Talking a Nanobody onto a Histidine-Phosphotransfer Protein

Let's start with the chemical problem. The target is a histidine-containing phosphotransfer protein from flowering plants, a relay that passes phosphoryl groups along signaling pathways. The site in question is nearly all helix, and it offers two things at once: a greasy strip of leucine, valine and phenylalanine, and around it a mixed rim of acids, arginines and small polar groups. A binder has to bury oily side chains in the strip without putting the wrong charge against the rim. The binder here is a nanobody. Every structure and every verdict on binding below is a computed estimate of interface quality, and no experiment stands behind any of them.

Target sequence: MEYSNLRHRAADMRKSLFDQGYLDEQFYQLEELQDEVSPNFVEEVVTLFFRDSARLISNIEQTLDKCPQDFVKLDAYVHQLKDSSSSIGASRVKNACTLCREYCDEKNLEGCLKLFHKLKREHAVLRQKLGSYFQLLRQVGPMEIATRPSM
Starting nanobody sequence: QVQLVESGGGLVQAGDSLRLSCAASGRGFPYYTVGWFRQALGKEREFVAVIIALGGRTYYTDSVKGRFTISRDNAKNTVYLQMNSLKPEDTAVYYCARLFFDDGLEHVEPSDFDYWGQGTQVTVSS

Numbering runs sequentially along each chain shown. On the target, the strip includes L30, L33, F41, V45, L48 and F49; the rim includes E32, E44, R51, D52 and R55. In the starting model, binder Y31, in CDR1, lies against L30, L33, F41, V45 and S87, and hydrogen-bonds to Q26 and to the backbone of S87. Nearby, R27 forms a salt bridge with E32. In CDR2, L54 covers V45, L48 and F49. In CDR3, F100 and F101 meet the strip, and D103 pairs with R51. Each trial changes the parent sequence, meaning the best design so far.

Trial 1. What G55N with F100M does, basically, is reduce predicted binding, and by a lot. The parent sequence stays. Binder G55, in CDR2, only grazes Q80 and S84, while F100 in CDR3 rests on F41. With both changes, the model no longer places either residue with confidence. Asparagine is bulkier than glycine, so crowding at 55 is one possible reason, but the pair can't be separated.

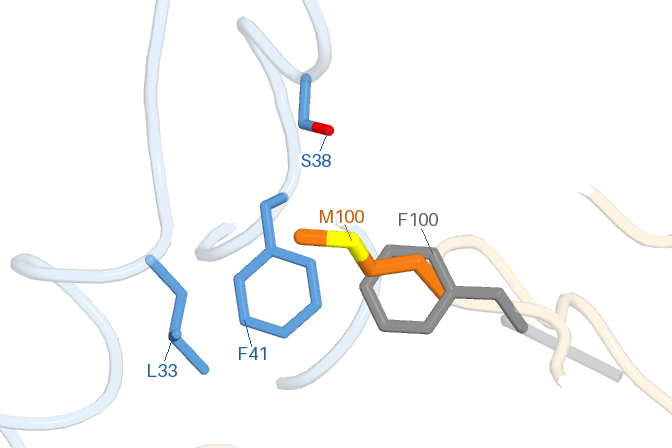
Close-up of F100M, with the old side chain gray, the new one orange, and target residues L33, S38 and F41 blue. The close-ups each come from a single predicted structure, whose polar contacts are dashed; the description keeps to bonds found in a majority of the models.

Trial 2. Against the running best, R57S with F101Y likely loses on binding. The parent sequence stays. Binder R57, in CDR2, leans on R55 despite their matching positive charges; F101, in CDR3, touches F41, E44 and V45. Neither replacement gets a reliable placement. Tyrosine brings a polar hydroxyl to a largely greasy contact, which may hurt, though the serine could matter just as much.

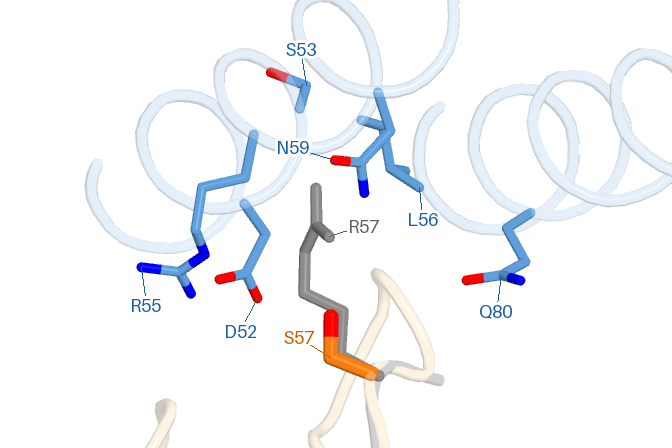
Close-up of R57S, laid onto the earlier design's pose, near target residues D52, S53, R55, L56, N59 and Q80.

Trial 3. What is modeled in this case is R27Q with Y31P, and it appears to impair binding to the target severely. The parent sequence stays. Both sit in CDR1: R27 has its salt bridge to E32 and its contact with L33, and Y31 has its broad greasy contact and its hydrogen bonds. Neither new residue settles into a trustworthy position. Proline has no aromatic ring and no hydroxyl, a plausible cause, but neutral glutamine also gives up the charge pairing.

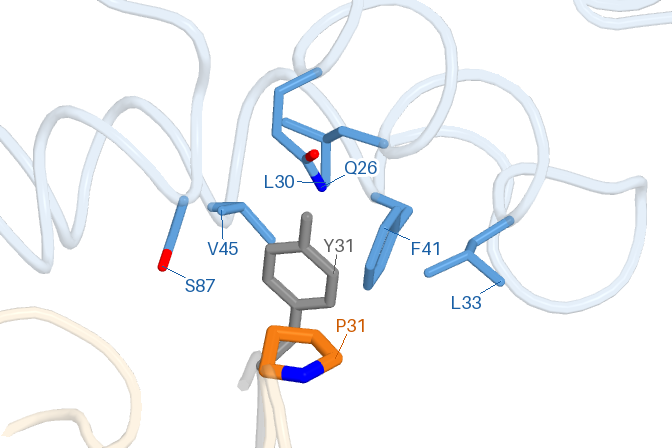
Close-up of Y31P, laid onto the earlier design's pose, near target residues Q26, L30, L33, F41, V45 and S87.

Trial 4. L54F with D102G vs. the running best: roughly equivalent, by prediction. A tie earns no promotion, so the parent sequence stays. The binder now sits differently. In place of L54 on V45, L48 and F49, F54 touches S87. In CDR3, D102 had no steady contact, and G102 now hydrogen-bonds to D52 through its backbone. That new bond may offset the lost greasy contact.

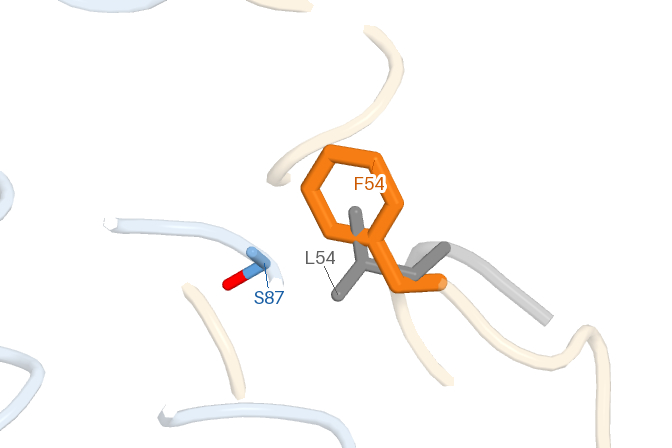
Close-up of L54F, with the old binder laid onto the new pose, near target residue S87.

Trial 5. Scoring of G55S with F101G against the target places it above the running best, as a prediction, so both changes are carried forward. S55 lightly touches D52, L56 and Q80. G101 gives up the old phenylalanine contacts and merely brushes L48, but its neighbor F100 now reaches E44 and V45 as well as F41. Removing a bulky ring next door may make room for that. One blemish is that D102 now lies near D52, negative beside negative. The pair shares the credit.

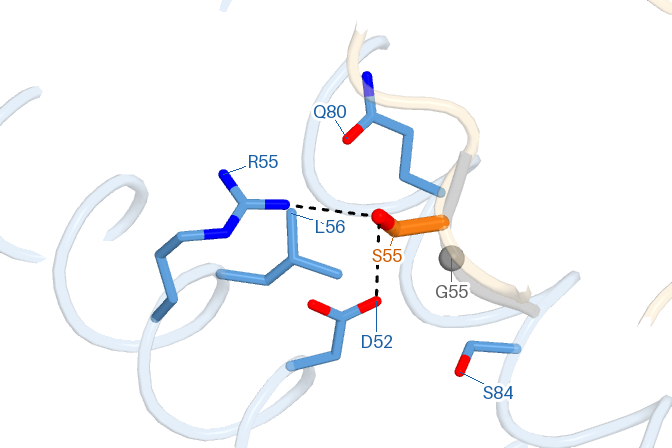
Close-up of G55S near target residues D52, R55, L56, Q80 and S84.

Trial 6. What R27N with G101W does, basically, is cut predicted binding sharply. The parent sequence stays. R27 was resting on L33, and G101 was just brushing L48. Afterward, the model commits to no position for either. Tryptophan is the largest side chain there is, and it may not fit where glycine sat; the loss of arginine's charge is tangled up with it.

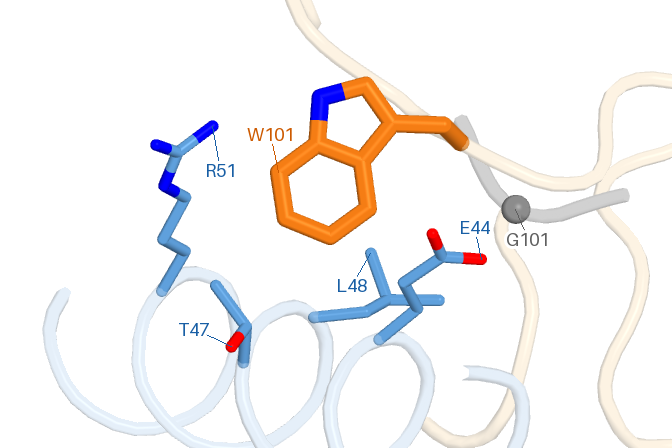
Close-up of G101W near target residues E44, T47, L48 and R51.

Trial 7. Against the running best, L54G with G101F likely loses on binding, and heavily. The parent sequence stays. L54 now covers L48, F49 and S84, and G101 is the small residue near L48. Both replacements lose any dependable placement. Glycine has no side chain to cover the greasy strip, which may be the trouble, but F101 arrives at the same time.

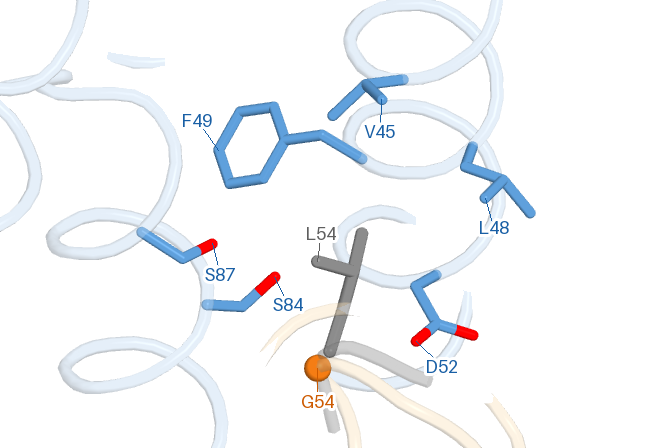
Close-up of L54G, laid onto the earlier design's pose, near target residues V45, L48, F49, D52, S84 and S87.

Trial 8. What is modeled in this case is Y31H, alone, and it appears to impair binding to the target badly. The parent sequence stays. Y31 spans L30, L33, F41, V45 and S87 and hydrogen-bonds to the S87 backbone; H31 has no position the model trusts. Histidine's ring is smaller and more polar, so it probably suits this greasy surface less well. With one change, the loss belongs to position 31.

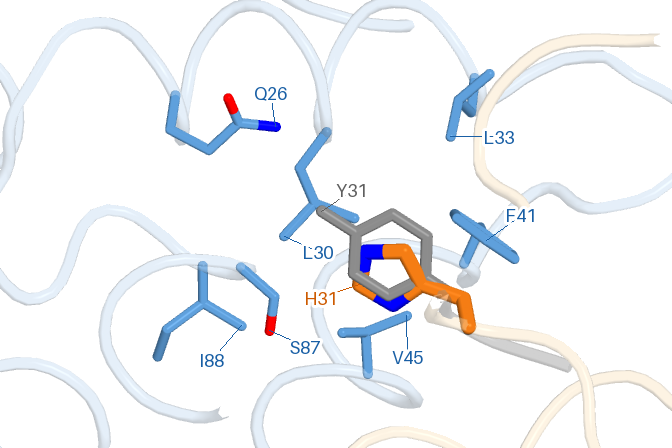
Close-up of Y31H, laid onto the earlier design's pose, near target residues Q26, L30, L33, F41, V45, S87 and I88.

Trial 9. Y31F with Y32L vs. the running best: much weaker, by prediction. The parent sequence stays. Phenylalanine keeps the ring at 31 but lacks the hydroxyl that bonds to the S87 backbone. Y32, next door, only skims F41. Neither new side chain is placed with assurance. The missing hydroxyl is a reasonable suspect, though Y32L muddies the case.

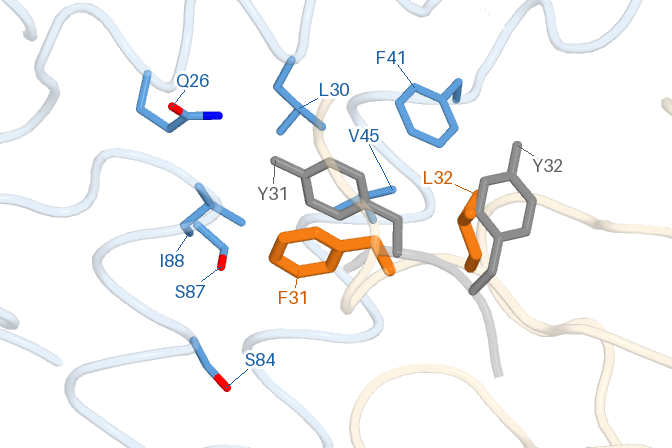
Close-up of Y31F and Y32L near target residues Q26, L30, F41, V45, S84, S87 and I88.

Trial 10. Scoring of G28L with S55V against the target places it far below the running best, again as a prediction. The parent sequence stays. G28, in CDR1, lies at the edge of L33, and S55 makes light contact with D52, L56 and Q80. Neither replacement is modeled with a firm position. Both are bulkier than what they replace, so crowding is possible at either site.

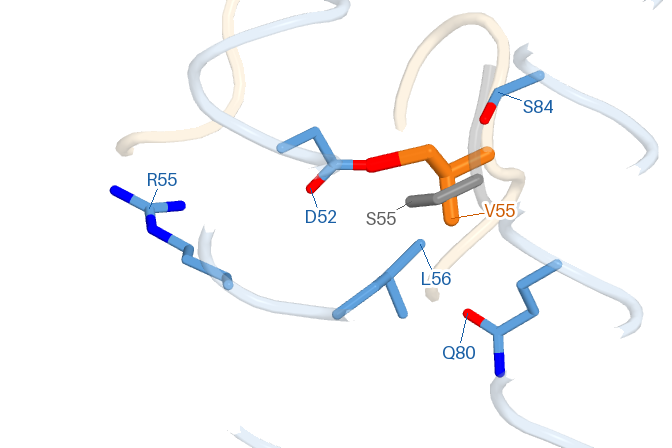
Close-up of S55V near target residues D52, R55, L56, Q80 and S84.

Trial 11. What G101E does, basically, is reduce predicted binding by a wide margin. The parent sequence stays. This is a single change, at the CDR3 glycine beside L48, and E101 finds no settled place in the model. A likely reason is that glutamate brings a negative charge to a greasy neighbor.

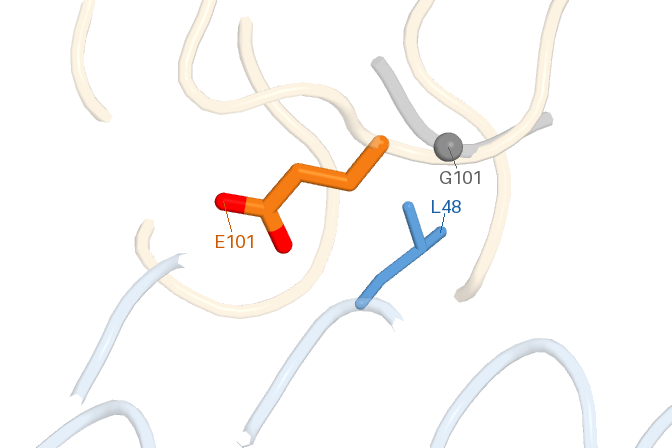
Close-up of G101E near target residue L48.

Trial 12. Against the running best, Y31Q with D102E likely loses on binding, by a large margin. The parent sequence stays. Y31 has its wide greasy contact and its bond to S87; D102 hydrogen-bonds to R51 through its backbone while sitting close to D52. Both contacts become uncertain. Glutamine has no ring to lay on the strip, which may explain much of it, but the longer acid at 102 can't be cleared.

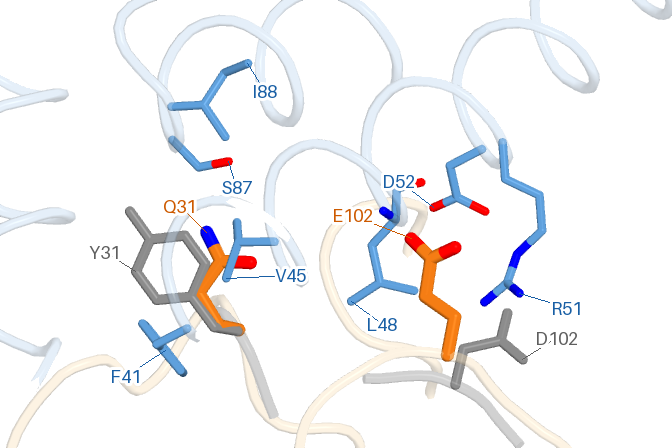
Close-up of Y31Q and D102E, laid onto the earlier design's pose, near target residues F41, V45, L48, R51, D52, S87 and I88.

Trial 13. What is modeled in this case is P30R, and it appears to enhance binding to the target. It is carried forward. P30, in CDR1, had no steady contact. R30 hydrogen-bonds to Q26 and lies against S87. A long polar side chain probably suits this polar edge better than proline does, and here the change stands alone.

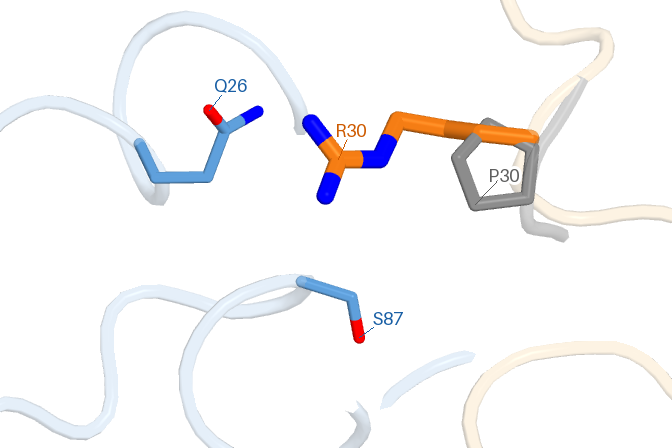
Close-up of P30R near target residues Q26 and S87.

Trial 14. L54V vs. the running best: much weaker, by prediction. The parent sequence stays. L54 covers L48, F49 and S84, and V54 has no reliable placement. Valine is still greasy but shorter, so it may simply not fill the space.

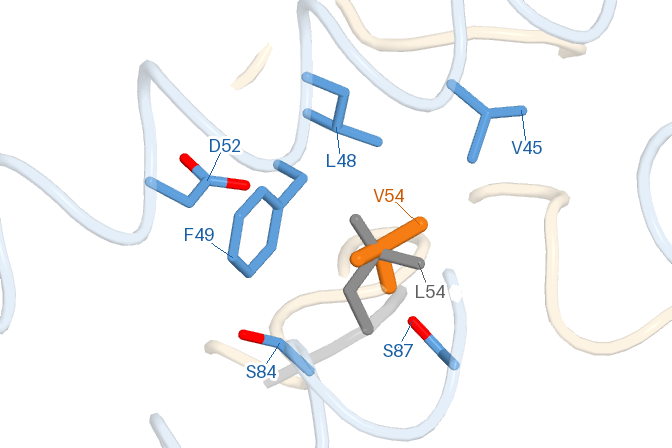
Close-up of L54V near target residues V45, L48, F49, D52, S84 and S87.

Trial 15. Scoring of F100K with L105I against the target places it about level with the running best, as a prediction. The parent sequence stays. F100 had been touching F41, E44 and V45, and K100 holds onto nothing steadily. I105, also in CDR3, just reaches R55, where L105 had no steady contact. Meanwhile S55 gains a hydrogen bond to D52, which may make up for some of the loss.

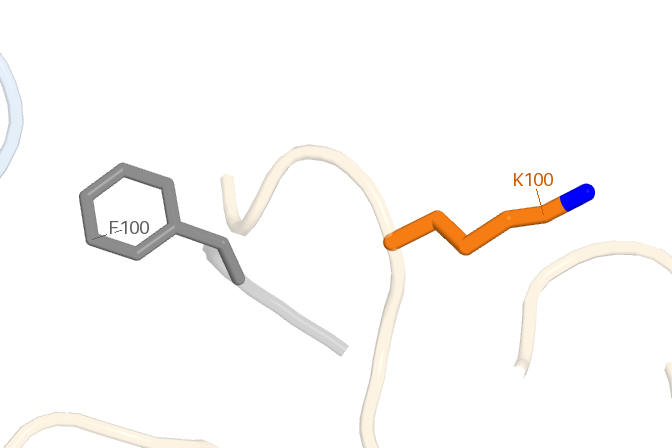
Close-up of F100K, with the old binder laid onto the new pose and no target residue close enough to be drawn.

Trial 16. What Y31R with R57K does, basically, is sharply weaken predicted binding. The parent sequence stays. Y31 now has its bond to Q26 again, along with its S87 bond and greasy contacts. R57 sits near R55, like charge facing like, and lysine keeps that positive charge. Neither new residue is located convincingly. Arginine puts a charge where an aromatic ring met the strip, a probable cause, though the pair is not separated.

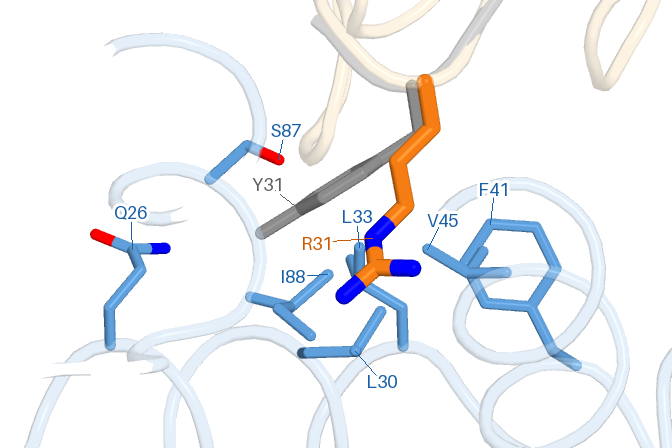
Close-up of Y31R, laid onto the earlier design's pose, near target residues Q26, L30, L33, F41, V45, S87 and I88.

Trial 17. Against the running best, L54N likely loses on binding, and the predicted drop is large. The parent sequence stays. Asparagine is close to leucine in size but polar, and the model can't place it securely against L48, F49 and S84. Polarity is the natural suspect.

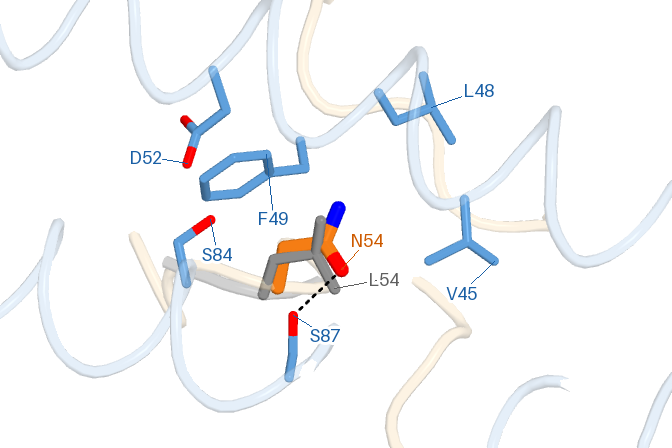
Close-up of L54N near target residues V45, L48, F49, D52, S84 and S87.

Trial 18. What is modeled in this case is T33S with V108P, and it appears to enhance binding to the target. Both changes are carried forward. T33 is in CDR1 and V108 in CDR3, and neither position has a steady target contact before or after. The contacts therefore don't explain the gain, and the two changes can't be told apart.

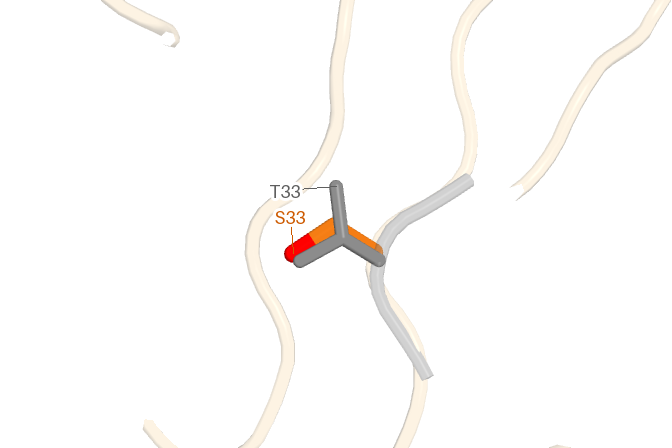
Close-up of T33S, with no target residue close enough to be drawn.

That last parent sequence is the overall best: the start plus G55S, F101G, P30R, T33S and V108P. It is predicted to bind far better than the start, though its modeled interface is only moderately confident. In it, D102 forms salt bridges with R51 and R55 while still close to D52, and D103 keeps its salt bridge with R51.

Final nanobody sequence: QVQLVESGGGLVQAGDSLRLSCAASGRGFRYYSVGWFRQALGKEREFVAVIIALSGRTYYTDSVKGRFTISRDNAKNTVYLQMNSLKPEDTAVYYCARLFGDDGLEHPEPSDFDYWGQGTQVTVSS

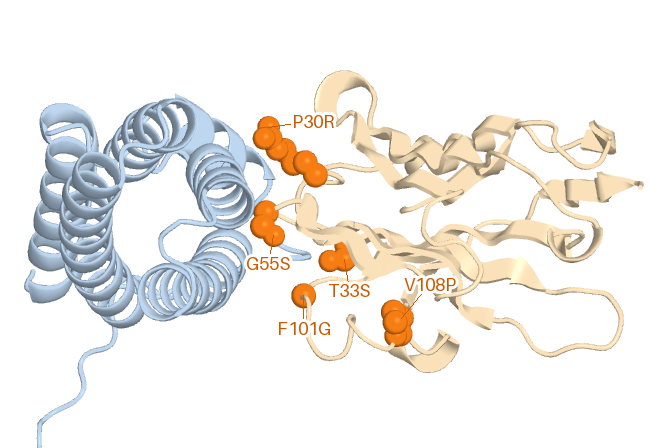
The whole final complex, with the target pale blue, the binder pale orange, and the side chains that differ from the start shown as orange spheres.

So what does this target want from a binder? The predictions favor tyrosine at 31, with a ring for the greasy strip and a hydroxyl for S87; every replacement tried there fares far worse, though only histidine was tested alone. They favor leucine at 54: valine is too short and asparagine too polar, while phenylalanine tied only in a shifted pose with a second change. At 30, arginine earns its place by itself, reaching Q26. At 101, keep glycine and avoid glutamate; the bulky aromatics also did poorly there, but always in company. At 55, small serine looks safer than asparagine or valine, again from paired changes. R27 is worth keeping for its acidic neighbors, E32 and D35, though its replacements were never tested alone. The acids at 102 and 103 suit R51, but D102 also sits near D52, so avoid adding more negative charge there. F100 covers F41, E44 and V45, yet lysine tied in its place, so its importance remains open, as does that of R57.